# A nanobody against intraflagellar transport protein 25

The target was the mammalian intraflagellar transport protein 25 homolog, part of the machinery that moves cargo along cilia.

Target sequence: MRKVDLCSSTEGTEVILATSSDEKHPPENIIDGNPETFWTTTGMFPQEFIICFHKHVKIEKLVIQSYLVRTLRIEKTTSKEPLDFEQWVEKDLVHTEGQLQNEEIMARDGYATFLRFIIVSAFDHFASVHSISAEGLTVSSLP

The binder was a 113-residue nanobody, numbered here sequentially rather than by an antibody scheme.

Starting sequence: DVQLVESGGGLVQPGGSLRLSCAASESISSFKIMAWYRQGPGEQRELVAVIYRSDSTRYADSVKGRFTISRDNAKNMVYLLMSNLRPEDTAVYYCNRNATKPWGQGTQVTVSS

The predicted pose of the binder on its target:
């Protein structure tokens, strides 16, 4: 049993929904593995995106790289559809001018098929997400 | 990649109604999600409505109670019924399955008195 980055391109994970989509900074940049790309919000907060694993996973650690995010809420579901989300993590992030935010979140009860990331508020009129990685494993059944 | 073609836009007065259509080049019955987005003048695309494979739906707060997303799997069509239209609904409307490229040309909706 080997832990992997569940957001790696080889795992088939994709961003399936985002509340804004900018041509130059689109939502697929969140998990493309490229540190020079990012997704940026447009419009009023809250803003969100949904990651689909296309399989059952157990997440053990999330690593999130972002900018200007103040309050981040993460919801998850084990449903076959991106519905019936339950709150899993809510965290107030720190902003330092000119520096990306790096958050490591050790997961508890991290079973999911989808994650919903909600930027509830930001330190400016926009925020950006540069990468998300999820260390964990594929599971054959849910508890 | 699936080809999606939007149609049904036009000029309408405030309070009016339009039905947008999205024709898919492949069967839509297997898609986990289909969604309508819109892009107003000088703005970026924003999510408007979502329909899931189960026919459950979700809406942006700005359109709840006024817009209805639906689909017809036999015709490979997704629809957006828009009622009680407001000037701020003026936008190019796009349908998409993953919030990612490729995007169609969209269909223009203009709400003006």
């Amino acid at each position: 049993m080997r832990k992997v980055d569940l957001c790696s391109s080889t795992e088939g994970t994709e961003v399936i929904l985002a509340t804004s989509s900018d041509e130059k900074h689109p939502p697929e940049n969140i998990i493309d593995g490229n540190p020079e790309t990012f997704w940026t919000t447009t419009g009023m907060f809250p803003q969100e995106f949904i990651i689909c694993f296309h399989k059952h996973v157990k997440i053990e650690k999330l690593v999130i790289q972002s900018y200007l995010v103040r309050t981040l809420r993460i919801e998850k579901t084990t449903s076959k559809e991106p519905l019936d989300f339950e709150q899993w993590v809510e965290k107030d992030l720190v902003h330092t001018e000119g520096q990306l935010q790096n958050e490591e979140i050790m997961a508890r009860d991290g079973y999911a098929t989808f994650l919903r990331f909600i930027i509830v508020s930001a330190f400016d009129h926009f925020a950006s997400v540069h990468s998300i990685s999820a260390e964990g494993l594929t599971v054959s059944s849910l508890p | 990649d699936v080809q999606l073609v939007e149609s049904g836009g036009g000029l309408v007065q405030p309070g009016g109604s339009l039905r947008l259509s999205c024709a898919a080049s492949e069967s839509i019955s297997s898609f986990k999600i289909m969604a309508w987005y819109r892009q107003g003048p000088g703005e970026q695309r924003e999510l408007v409505a979502v329909i899931y494979r189960s026919d459950s739906t979700r809406y942006a707060d700005s359109v709840k109670g006024r817009f209805t997303i639906s689909r017809d799997n036999a015709k490979n069509m997704v629809y957006l019924l828009m009622s009680n239209l407001r000037p701020e609904d003026t936008a190019v409307y796009y349908c998409n399955r993953n919030a990612t490229k490729p995007w169609g040309q969209g269909t223009q909706v203009t709400v003006s008195s």

The site on the target took in the strand from Val15 to Ala18 and the loop after it, a face bearing Cys52, His54 and Phe114, and the loop from Lys80 to Leu83. All structures and binding effects here were computed, and no nanobody was made or assayed. Each mutant was compared with its parent, the best design up to that point.

## Asn98Met

Asn98Met, in CDR3, was predicted to weaken binding. The asparagine had hydrogen-bonded to the target's Glu14, whereas methionine only lay against Glu14 and Ile16. The added nonpolar contact apparently did not repay the lost bond or the extra bulk.

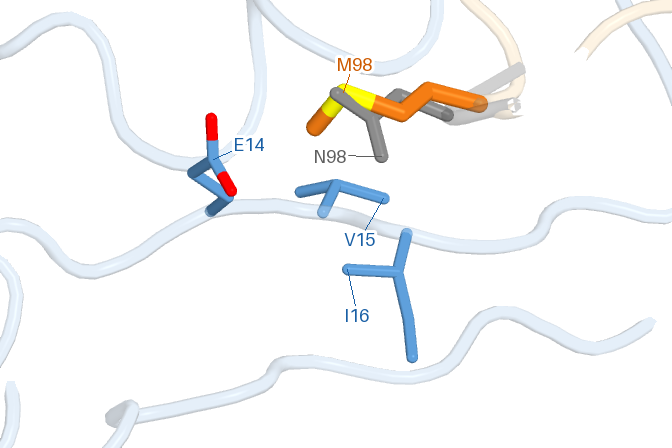
Asn98Met near Glu14, Val15 and Ile16, with the old side chain in gray, the new one in orange and target residues in blue. The close-ups each come from a single predicted structure, whose polar contacts are dashed; the description keeps to bonds found in a majority of the models.

## Asn98Trp

Asn98Trp also scored below the parent. Tryptophan gave up the bond to Glu14 and rested on the target's Ile16, while the binder's Ala99 gained contact with Ala18. A larger hydrophobic surface again seemed a poor trade here.

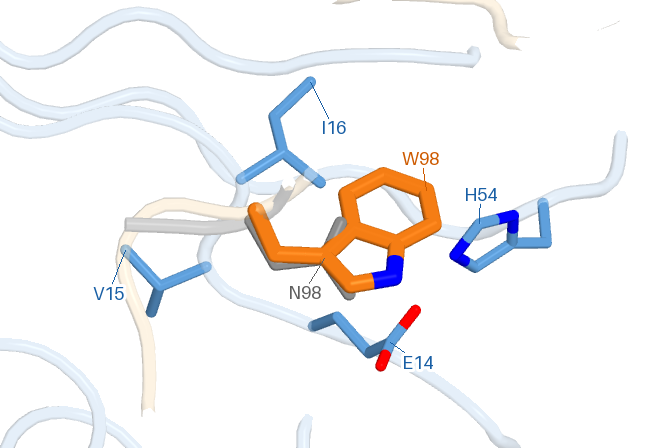
Asn98Trp with target residues Glu14, Val15, Ile16 and His54.

## Ser56Tyr

Ser56Tyr, in CDR2, was predicted to be neutral. Both side chains touched the target's Leu83, so the ring found no new partner, and the binder's Thr100 lost contact with Glu28. Serine was retained.

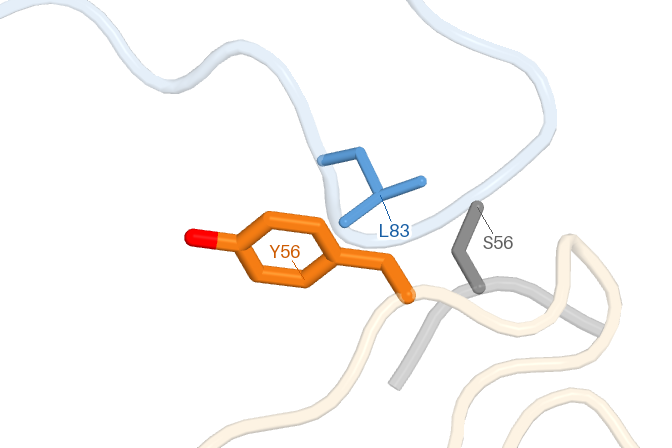
Ser56Tyr beside the target's Leu83.

## Lys32Phe

Lys32Phe, in CDR1, was predicted to strengthen binding. Lysine had lain against the target's Cys52, His54 and Phe114; phenylalanine kept all three and added Pro82. An aromatic ring probably suited this largely nonpolar patch better than a flexible, charged chain.

Elsewhere, the binder's Arg53 and Arg97 formed salt bridges with Glu81 and Glu14, respectively, and its Asn98 met Ile16. Its Val50 and Ala99 eased away from Leu17, and its Gln44 from Asp22. The benefit may therefore have extended beyond the ring itself. This mutant became the parent.

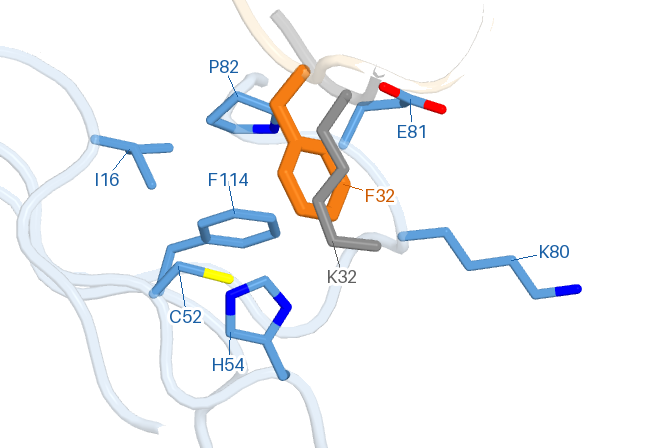
Lys32Phe among target residues Ile16, Cys52, His54, Lys80, Glu81, Pro82 and Phe114.

## Asn98Val

Asn98Val was predicted to impair binding. Asparagine had sat against the target's Ile16, but valine only grazed Glu14, Val15 and Ile16. The binder also lost hydrogen bonds from Tyr37 to the Ala18 backbone and from Ala99 to Ser21, despite new packing by its Gln44, Arg45 and Val50. A branched side chain may have kept CDR3 from settling against the strand.

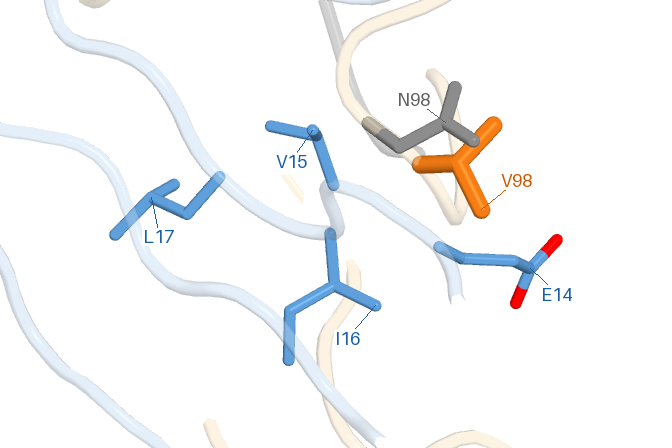
Asn98Val alongside target residues Glu14, Val15, Ile16 and Leu17.

## Arg53Ser

Arg53Ser, in CDR2, scored far below the parent. Arginine had both packed against the target's Glu81 and formed a salt bridge with it. Serine offered a hydrogen bond, as did the backbone of the binder's Ser54, while Phe32 lost contact with the target's Cys52. Neutral hydrogen bonds appeared to be no substitute for a long, positive side chain.

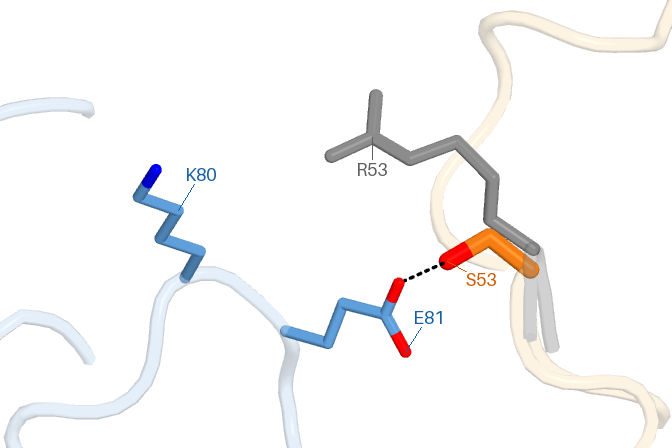
Arg53Ser near the target's Lys80 and Glu81.

## Ile33Trp

Ile33Trp, in CDR1, was predicted to be strongly deleterious. Isoleucine had nestled among the target's Ile16, Leu17 and Pro82. The mutant could not be placed reliably on the target, so its contacts were unknown, though the indole may simply have been too large.

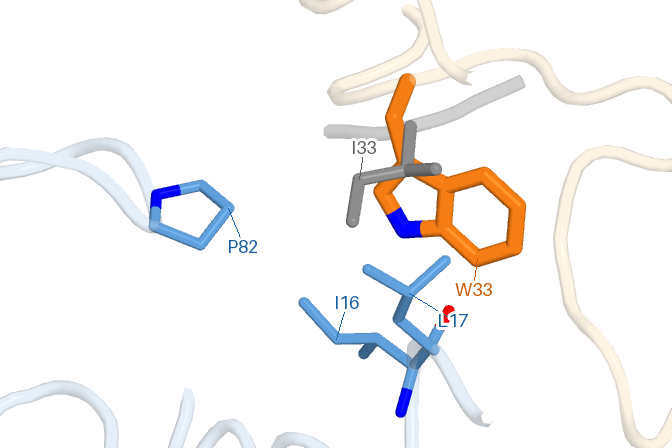
Ile33Trp with target residues Ile16, Leu17 and Pro82.

## Ile33Pro

Ile33Pro was predicted to weaken binding greatly. Proline kept the contact with the target's Ile16 but reached neither Leu17 nor Pro82, and renewed contact between the binder's Val50 and Leu17 did not compensate. Short reach and a constrained backbone were both plausible causes.

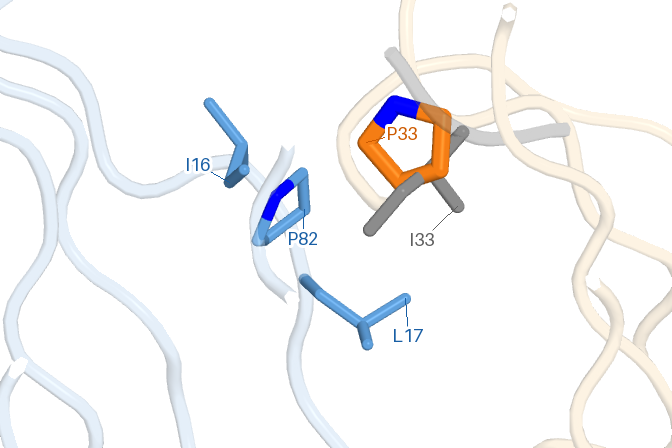
Ile33Pro near the target's Ile16, Leu17 and Pro82.

## Asp55Gly

Asp55Gly, in CDR2, scored about level with the parent. Neither residue made lasting contact with the target, which fitted the outcome, although the binder's Phe32 slipped away from His54. The change was not kept.

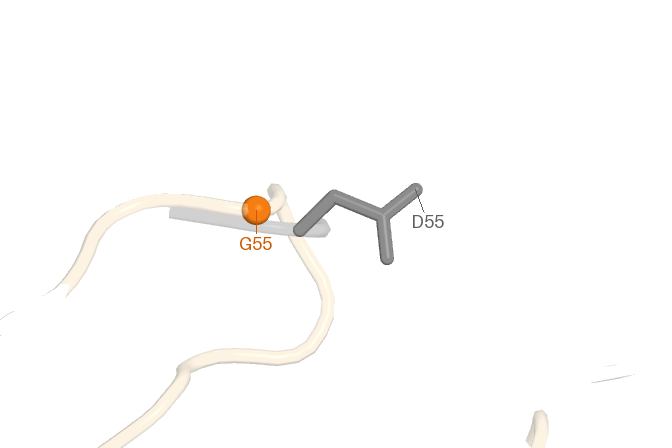
Asp55Gly, with no target residue near enough to be drawn.

## Arg53Gly

Arg53Gly was predicted to impair binding severely. Glycine lost the salt bridge and scarcely reached the target's Glu81. The binder's Ala99 also lost its bond to Ser21, and added packing by its Gln44, Arg45 and Val50 did not make up the difference. Together with the serine mutant, this pointed to arginine's charge and reach as important.

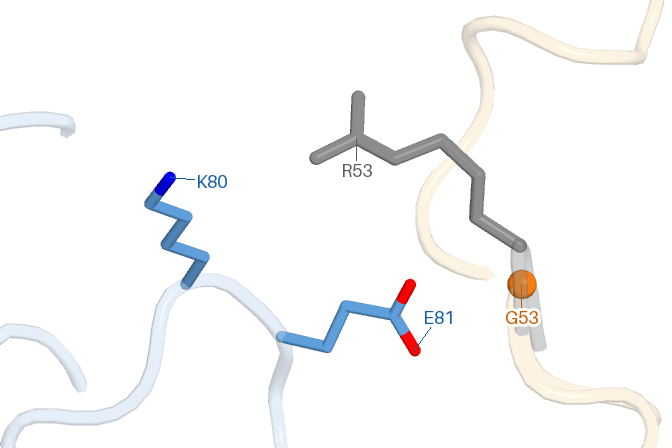
Arg53Gly beside the target's Lys80 and Glu81.

## Ile33Leu

Ile33Leu was predicted to improve binding. Leucine touched only the target's Leu17, where isoleucine had also touched Ile16 and Pro82, and the salt bridge from the binder's Arg97 to Glu14 disappeared. The contacts did not explain the gain; moving the branch point away from the backbone may have eased the fit. Leu33 joined Phe32 in the new parent.

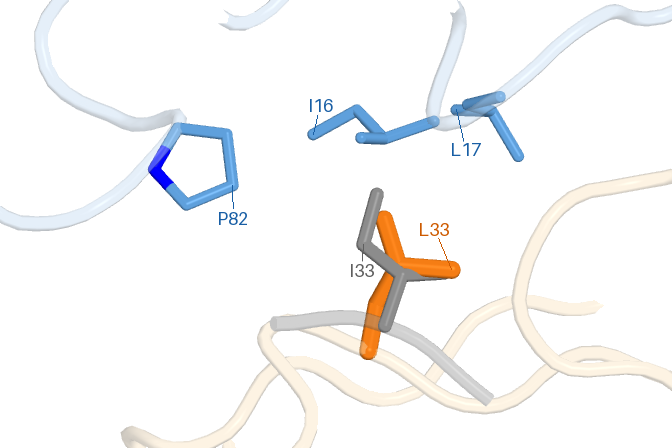
Ile33Leu among target residues Ile16, Leu17 and Pro82.

## Ala99Leu

Ala99Leu, in CDR3, was predicted to leave binding essentially unchanged. Alanine's backbone bond to the target's Ser21 gave way to leucine packing along Val15 to Ala18 and against Pro27. The binder's Lys101 gained a salt bridge with Glu28, but its Asn98 lost the bond to Glu14 and its Trp103 left Ser21. Gains and losses seemed to cancel, and alanine stayed.

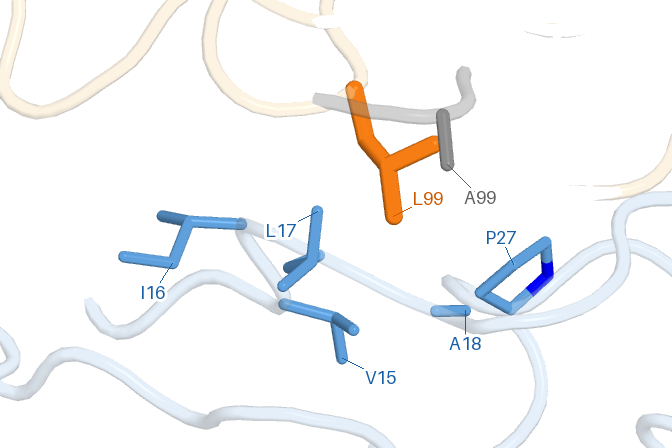
Ala99Leu with target residues Val15, Ile16, Leu17, Ala18 and Pro27.

## Tyr52Trp

Tyr52Trp, in CDR2, scored below the parent. Like tyrosine, tryptophan lay against the target's Pro82 and Leu83, and it added a hydrogen bond to the Pro82 backbone. The contacts gave no reason for the decline, though the larger ring may have fitted less comfortably.

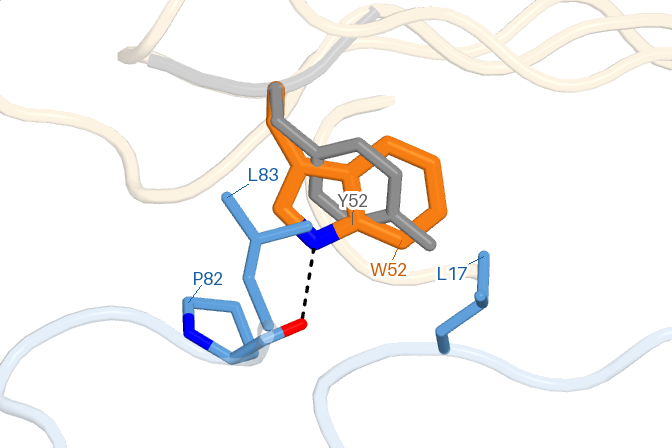
Tyr52Trp near the target's Leu17, Pro82 and Leu83.

## Asn98Gly

Asn98Gly was predicted to be beneficial. Asparagine's bond to the target's Glu14 and its contact with Ile16 were replaced by main-chain hydrogen bonds to Leu17 and Ala18. The binder's Lys101 gained a backbone hydrogen bond with Glu28, while its Ala99 and Trp103 let go of Ser21.

Removing the side chain probably let CDR3 lie directly against the target's strand. That would also fit the poorer results with methionine, tryptophan and valine, which gave up asparagine's polar group without allowing this approach. Gly98 was carried forward.

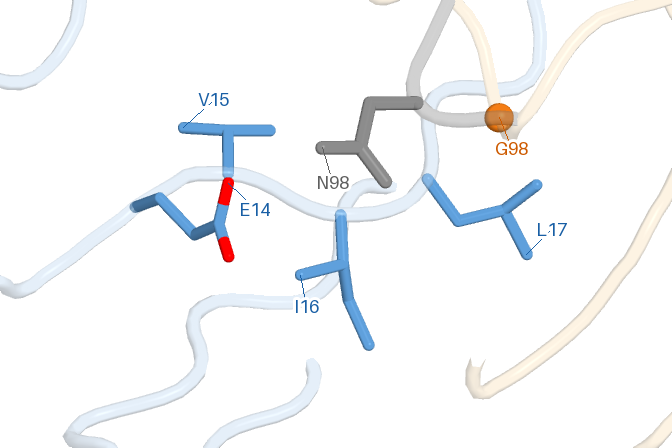
Asn98Gly along target residues Glu14, Val15, Ile16 and Leu17.

## Leu33Ile

Leu33Ile, a reversion now made alongside Gly98, was predicted to weaken binding. Both residues touched the target's Leu17, so the contacts did not distinguish them. Leucine had nonetheless been favored in two backgrounds, suggesting a preference for its shape.

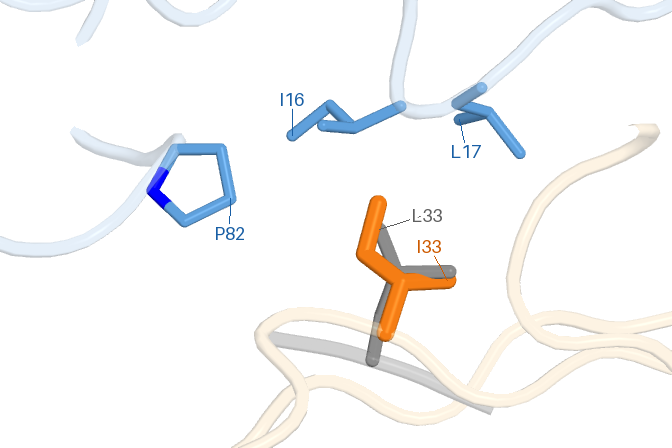
Leu33Ile with the target's Ile16, Leu17 and Pro82.

## Val50Ala

Val50Ala, in CDR2, was predicted to be neutral. Valine had only brushed the target's Leu17, and alanine made no persistent contact, while the binder's Ser56 came against Leu83. There was apparently little to lose here, and the parent stood.

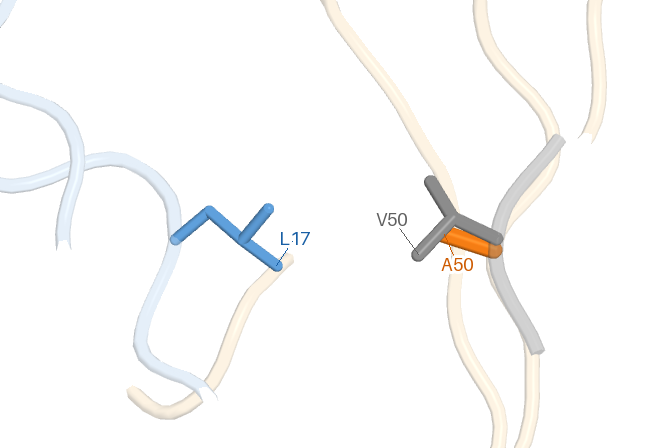
Val50Ala near the target's Leu17.

## Leu33Pro

Leu33Pro scored far below the parent. Proline touched the target's Ile16 instead of Leu17, and the binder lost the backbone bonds from Gly98 to Ala18 and from Lys101 to Glu28. New contacts from its Ser54 to Glu81 and Ser56 to Leu83 did not offset this. Both proline mutants had missed Leu17, which suggested that this contact mattered.

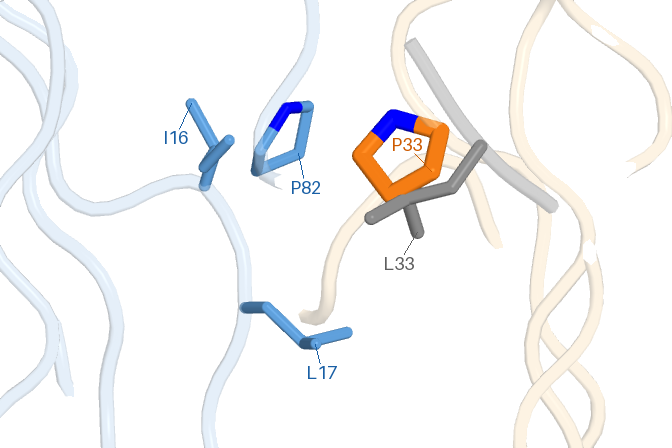
Leu33Pro beside target residues Ile16, Leu17 and Pro82.

## The resulting design

The best design was Lys32Phe/Ile33Leu/Asn98Gly. It scored far above the starting nanobody, and its interface was modelled with confidence.

Final sequence: DVQLVESGGGLVQPGGSLRLSCAASESISSFFLMAWYRQGPGEQRELVAVIYRSDSTRYADSVKGRFTISRDNAKNMVYLLMSNLRPEDTAVYYCNRGATKPWGQGTQVTVSS

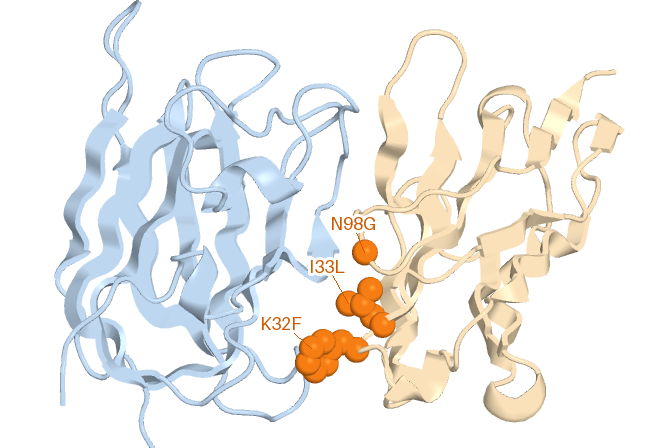
The final complex, with the target in pale blue, the binder in pale orange and the side chains that differ from the start as orange spheres.

## What the target asked of a binder

The predictions favored an aromatic ring at binder position 32, covering the target's Ile16, Cys52, His54, Pro82 and Phe114, and leucine at 33 against Leu17. They favored arginine at 53 to pair with Glu81, tyrosine over tryptophan at 52 against Pro82 and Leu83, and glycine at 98 for main-chain bonding to Leu17 and Ala18.

Other contacts were never varied, so their value remained untested. The binder's framework residues Tyr37, Arg45 and Leu47 bonded to the target backbone at Ala18, Ser21 and Thr19, respectively, and Gln44 lay against Asp22 and Thr42. Its Arg58 paired with Glu48, although close to the like-charged Arg116.

The changes tried at binder positions 50, 55, 56 and 99 made little predicted difference. The predictions argued against tryptophan or proline at 33, short uncharged residues at 53 and hydrophobic side chains at 98. Overall, they favored a close fit of shape and backbone over added bulk.